Side-chain preferences of a minibinder against a Spirochaetaceae cytidine deaminase

The surface that this binder covers on cytidine deaminase from Spirochaetaceae is made largely of loops and helices, which offer aromatic rings, aliphatic patches and exposed backbone groups. The binder is a helical protein of 89 residues. Every structure and effect described here is predicted, and none rests on a measurement.

Target sequence: MNNEEMIRRELLQSARKARENAYAPYSGFRVGAAIRLAGSGEIIAGCNVENVSYGATICAERTAILRAIARAGPDRVRGSVEDLVVVTDADPPAVPCALCLQVLQEFCTPHLRIHLADLERIHRTLTLGELLPYPFSSFKG

Starting binder sequence: GGYSEEDFEELLEIAEDEFEEFLEESEDIDDEEDFHKNAHKHLYKSQSKENEAYLEAKNKNLSFFIFLAIEQIFTAKFDLVPYEKFIKQ

Predicted starting complex, target first:
Amino acid sequence: MNNEEMIRRELLQSARKARENAYAPYSGFRVGAAIRLAGSGEIIAGCNVENVSYGATICAERTAILRAIARAGPDRVRGSVEDLVVVTDADPPAVPCALCLQVLQEFCTPHLRIHLADLERIHRTLTLGELLPYPFSSFKG
Amino acid sequence: GGYSEEDFEELLEIAEDEFEEFLEESEDIDDEEDFHKNAHKHLYKSQSKENEAYLEAKNKNLSFFIFLAIEQIFTAKFDLVPYEKFIKQ
């Protein structure tokens, strides 16, 4: 097993584990996510946390990023997330929503690899640049 | 990167159509738990369709800003429906 395969396996396992703690009483749709920080190799996971006010729901991708910021600080996280795994039981696998893409854009580079997985395996890998080719970063262009 | 009125209208139409379907289906749902499940189903469907339309858009740089704005606006519109049904008498 090469280093890349081991990293993807660890991310998938972490995201699956975090998904078990999802709070999704309204949709029943449980999502886990995990990111890996460059340098340290640290893996930070999150799950979706729904709210009865739909706009207050926080997706799994955002919980993982926000947790990383709270734990390690913004300077350590900005530009250092190389891989994100998102685990759902959706078929086809779910892509991040607009809010999650905007949050990922704030802290990540276009080279971020986003791995869309079910509970068993990664089905598709895209980059943030592919999902968000023209990101919103400034009103002045 | 400029604005396309056609891209805006397409994204808005997708969101409006899905919201209308949500209103129609929700009219017959009296259980609050079932209501919220239906709302989340339609929100997810709307977001997925809007994402697909965004990726097909001619002027993608402004279309994502529009996609992000429409998603937030309609999430708020979805929130108002249970207020009308279960809280406001």

At the outset, the binder's second and third helices surround target Y54, and binder D79 hydrogen-bonds to its backbone and to target S53. Binder F64, F67, L68 and E71 meet the target helix carrying A98. Each variant applies its mutations to the best design so far.

The variant L43→V/D79→N is predicted to bind worse than the start. Both original residues, one from each of these helices, touch target Y54. Shortening one and neutralizing the other may loosen that hold, but the variant cannot be placed reliably on the target.

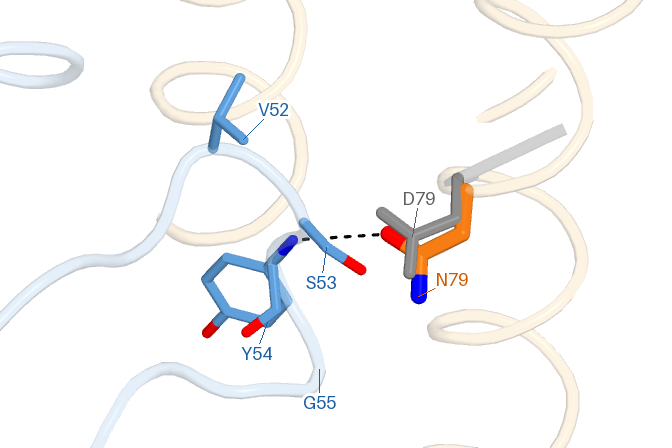
D79→N beside target S53 and Y54, with the old side chain gray, the new one orange and target residues blue. Throughout, dashed lines are the polar contacts of just the one model drawn; only those that persist from model to model count as bonds in the text.

With Q47→W/K60→H, predicted affinity is essentially unchanged, and neither mutation is kept. The tryptophan in the second helix finds no lasting partner, while the loop histidine rests on target Y134 as the lysine did. New hydrogen bonds elsewhere bring no evident net benefit.

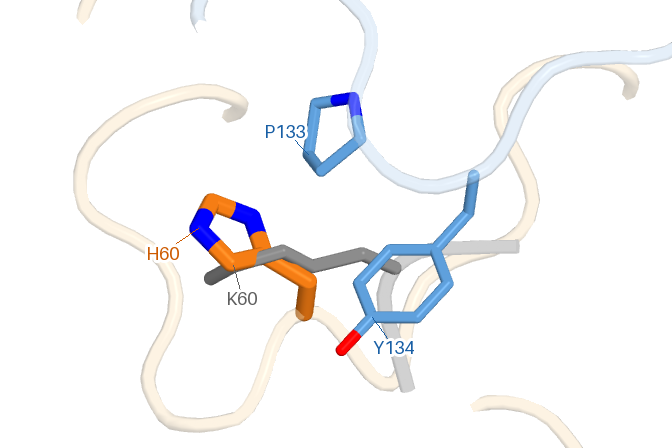
K60→H near target P133 and Y134.

N61→G/D79→E is predicted to be tolerated, without a gain, so the start remains the reference. The loop glycine only grazes the target. Glutamate preserves the hydrogen bonds to target S53 and Y54, suggesting room for an acid of either length.

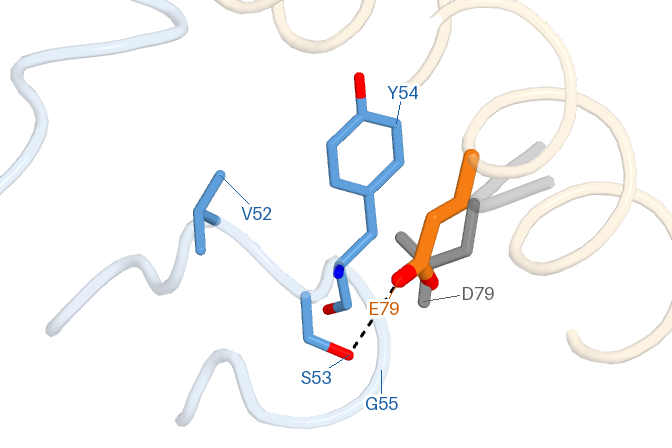
D79→E with target V52 to G55.

For N61→A/F64→M/F65→M, predicted affinity falls sharply. Binder F64 had lain against target A98, L101, Q102 and L132, and binder F65 against target F136 and F139. Flexible methionines may replace these rigid rings poorly, although no dependable bound arrangement emerges to show it.

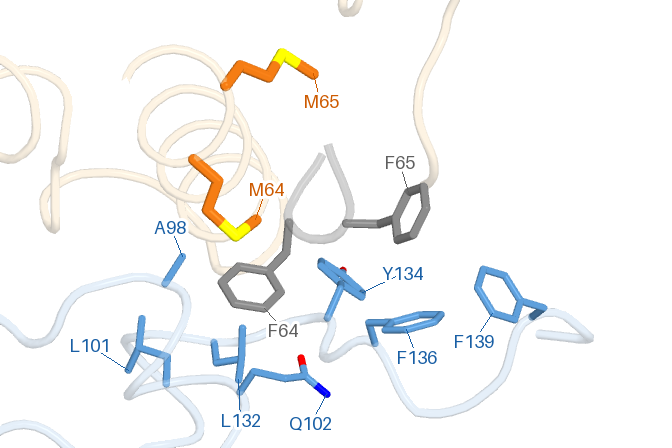
F64→M/F65→M, laid onto the earlier design's pose, near target A98, L101, F136 and F139.

Y44→R/P82→K comes out ahead in the prediction and becomes the best design so far. In the second helix, position 44 trades target A94 for F29, whose ring is a plausible partner for arginine. In the third, lysine hydrogen-bonds to the backbone of target V52, where proline had only brushed target Y54. Either mutation could supply the gain.

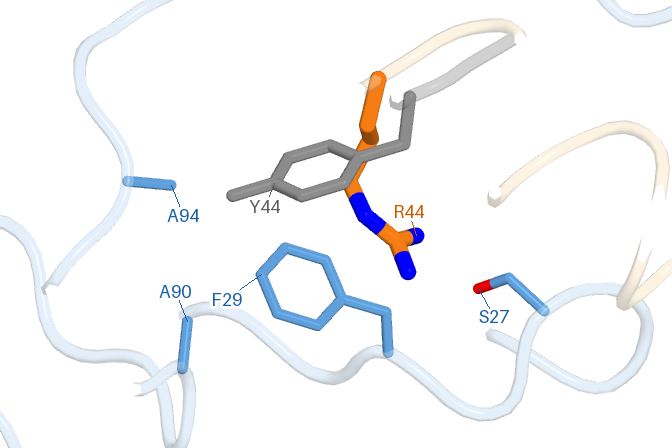
Y44→R among target S27, F29, A90 and A94.

N51→D/F64→L ranks far worse. No reliable complex is obtained, so any explanation is tentative. Leucine may underfill the site of binder F64, and aspartate puts a charge in the second helix close to the nonpolar target L101.

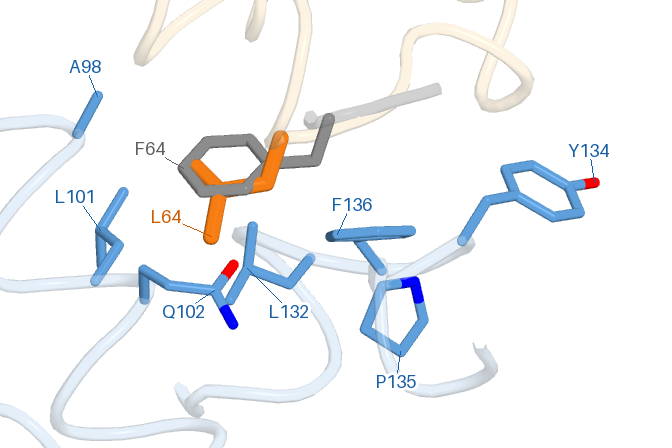
F64→L with target A98, L101, Q102 and L132.

Predicted affinity falls with F35→Y/L55→I, both in the second helix. Position 35 hardly engages the target in either form. Isoleucine keeps target L131 but loses P133, perhaps because it branches closer to the backbone, and binder H36 stops packing against target Y54.

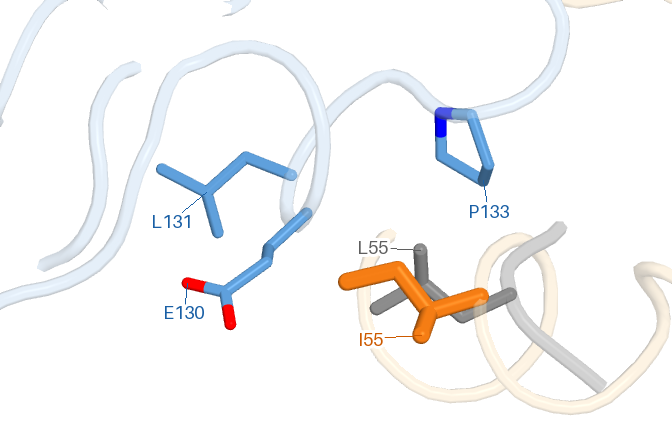
L55→I beside target E130, L131 and P133.

The third-helix pair F64→L/E71→D comes out behind in the prediction. Leucine retains much of the ring's packing but loses target P135 and a backbone hydrogen bond with target Y134. Aspartate appears too short to bond to the target A98 backbone as glutamate did. Since a complex is still modelled with this leucine, N51→D probably contributed to the earlier, larger loss.

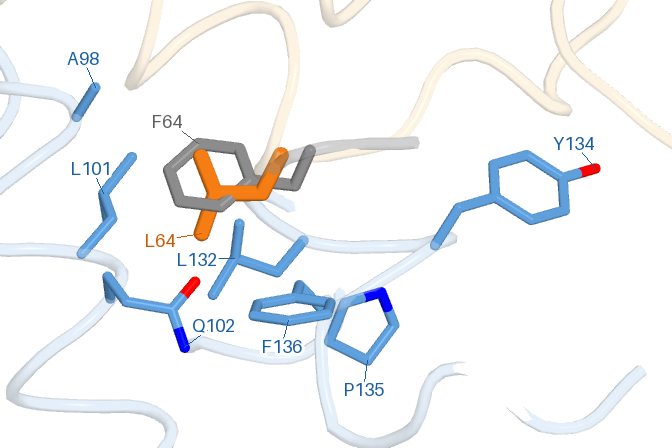
F64→L among target A98, L132, Y134 and P135.

S48→H/N61→G/T75→I/D79→E is predicted to bind better, and all four mutations are carried forward. Isoleucine offers target Y54 a more hydrophobic neighbor than threonine, while binder H48, in the second helix, has no stable contact at this stage. The other two mutations were neutral together earlier, which points to positions 48 and 75 without isolating either.

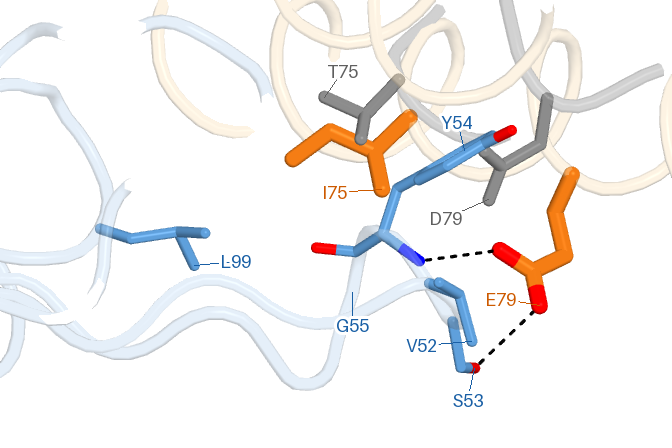
D79→E/T75→I with target S53, Y54, G55 and L99.

The combination K37→M/L68→V/E79→T/K82→L is predicted to be severely damaging. Methionine stays in contact with the target's Y26 loop, but valine loses target L99 and Q102. Threonine and leucine give up the hydrogen bonds to target V52, S53 and Y54, for which nonpolar packing seems a poor substitute.

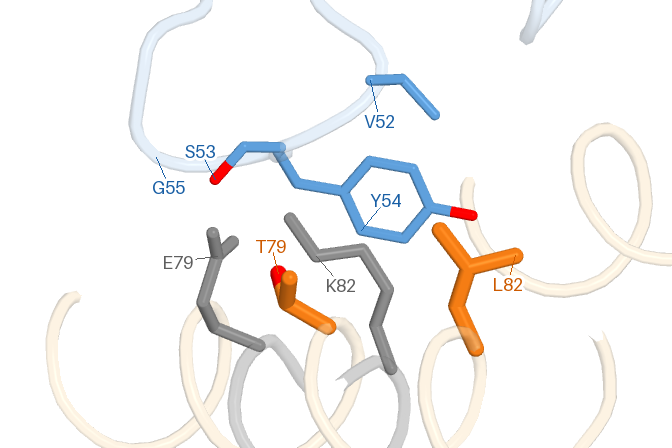
E79→T/K82→L beside target V52 to G55.

With K37→A/R44→D, predicted affinity drops steeply. Alanine still touches target Y26. Aspartate, however, loses arginine's contact with target F29 and sits near the negatively charged target E50, making repulsion a likely cause.

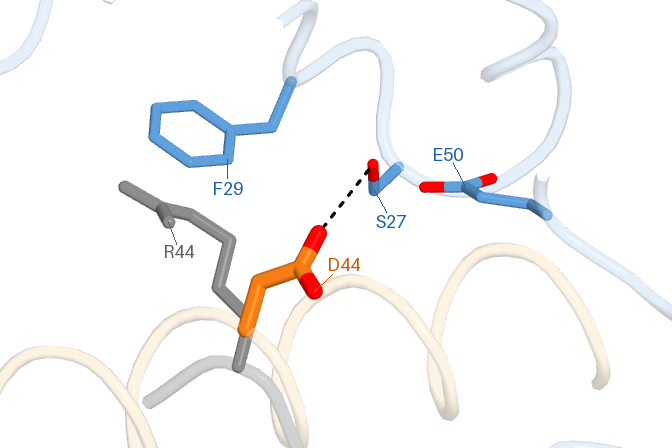
R44→D near target S27, F29 and E50.

Predicted affinity rises with the second-helix mutations N51→S/Y54→W, and both are retained. Serine keeps the hydrogen bond to the target P96 backbone and packs against target V95 instead of bonding to it. Tryptophan bonds to the target L131 backbone as tyrosine did. These similar contacts do not clearly explain the gain.

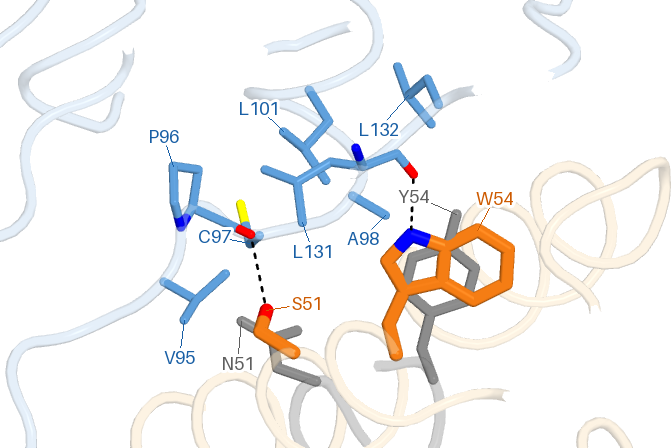
Binder N51→S/Y54→W with target V95, P96 and L131.

E52→Y/N59→K/F78→L ranks better, giving a new best design so far. Where glutamate only skimmed target P92, tyrosine extends from the second helix across target P92, P93 and V95 and hydrogen-bonds to the P93 backbone. Aromatic rings stack well on prolines, so this is the likeliest contributor. The loop lysine has no lasting contact, and leucine keeps phenylalanine's contact with target Y54.

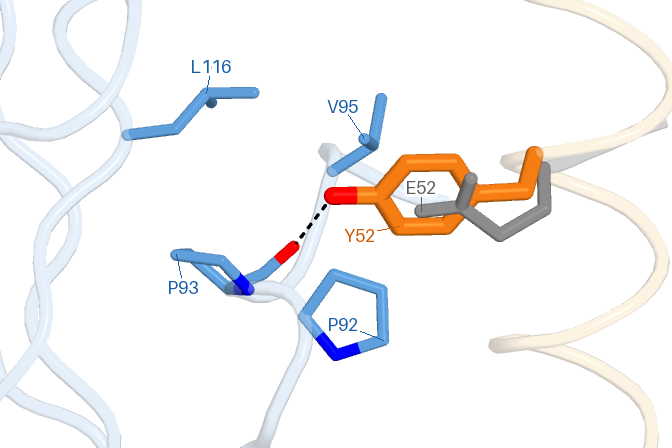
E52→Y beside target P92, P93 and V95.

The variant K60→Y/F64→M/F67→E/L78→M comes out far behind in the prediction. Position 60 loses target L131 and position 64 loses target Q102, while position 78 still meets target Y54. Glutamate scarcely reaches target A98, and its charge probably suits this nonpolar spot less than the ring it replaces.

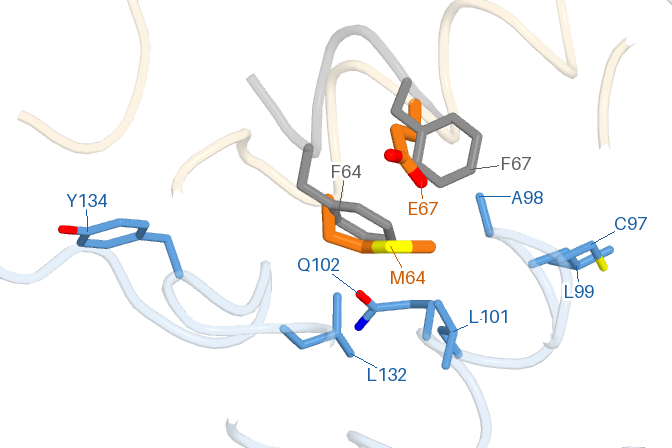
F64→M/F67→E with target A98, L101, Q102 and L132.

E33→K/Y52→N is predicted to bind worse. Position 33, in the second helix, is peripheral before and after. Asparagine forfeits the proline packing and the bond to target P93, supporting the inference that binder Y52 matters.

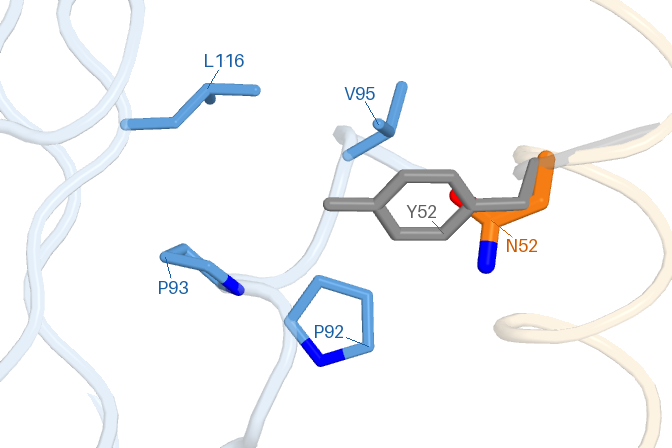
Y52→N near target P92, P93 and V95.

For K37→W/H40→I/F64→L/F67→V, predicted affinity falls substantially. Tryptophan adds contact with target S27, and valine still touches target A98. However, replacing binder H40 in the second helix removes a hydrogen bond to the target N51 backbone and contact with target E50 and T57, while leucine loses target Q102 and L132. Both losses may contribute.

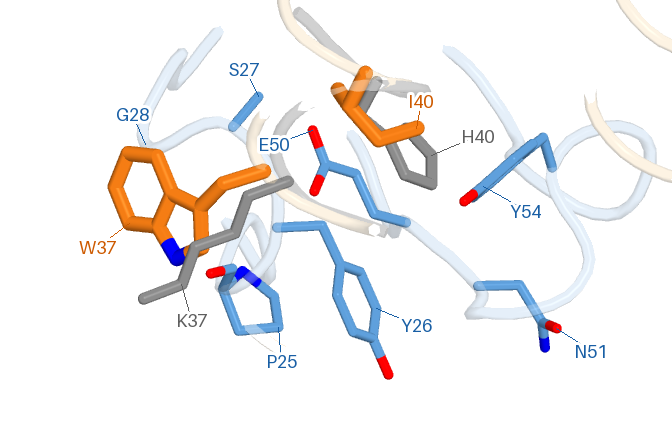
H40→I/K37→W among target Y26, S27, E50, N51 and Y54.

The best design overall is the one produced by E52→Y/N59→K/F78→L, which also inherits Y44→R/P82→K, S48→H/N61→G/T75→I/D79→E and N51→S/Y54→W. It is predicted to bind far better than the start, and its interface is modelled with confidence.

Final binder sequence: GGYSEEDFEELLEIAEDEFEEFLEESEDIDDEEDFHKNAHKHLRKSQHKESYAWLEAKKKGLSFFIFLAIEQIFIAKLELVKYEKFIKQ

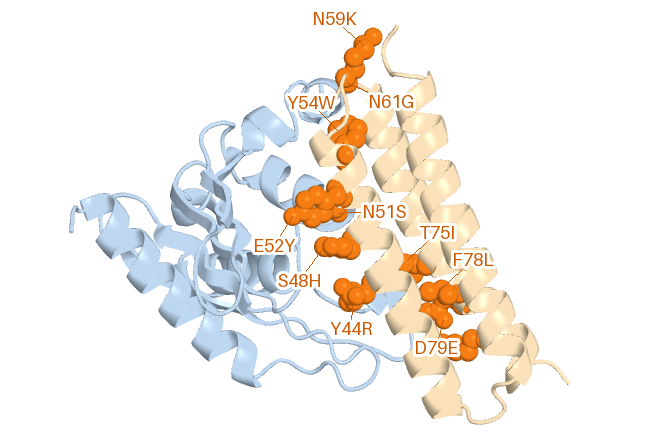
The final complex, with the target pale blue, the binder pale orange and side chains that differ from the start as orange spheres.

The predictions favor a binder that encloses target Y54 with nonpolar side chains, here A39, I75 and L78, and adds hydrogen bonds around it through histidines at 36 and 40, an acid at 79 and lysine at 82. Against the target's A98 helix and nearby hydrophobic residues, they favor phenylalanines at binder positions 64, 65 and 67, leucine at 68, and a glutamate at 71 long enough to reach the backbone. The target's proline-rich loop appears suited to a small, neutral polar residue at binder position 51 and tyrosine at 52, and target F29 to arginine at binder position 44.

Variants fare worse in the predictions when they put an acid at binder position 44, 51 or 67, replace the ring at 52 or 64, shorten 68 or 71, or remove the acid at 79. Because mutations always come in groups, each of these single-position preferences remains an inference.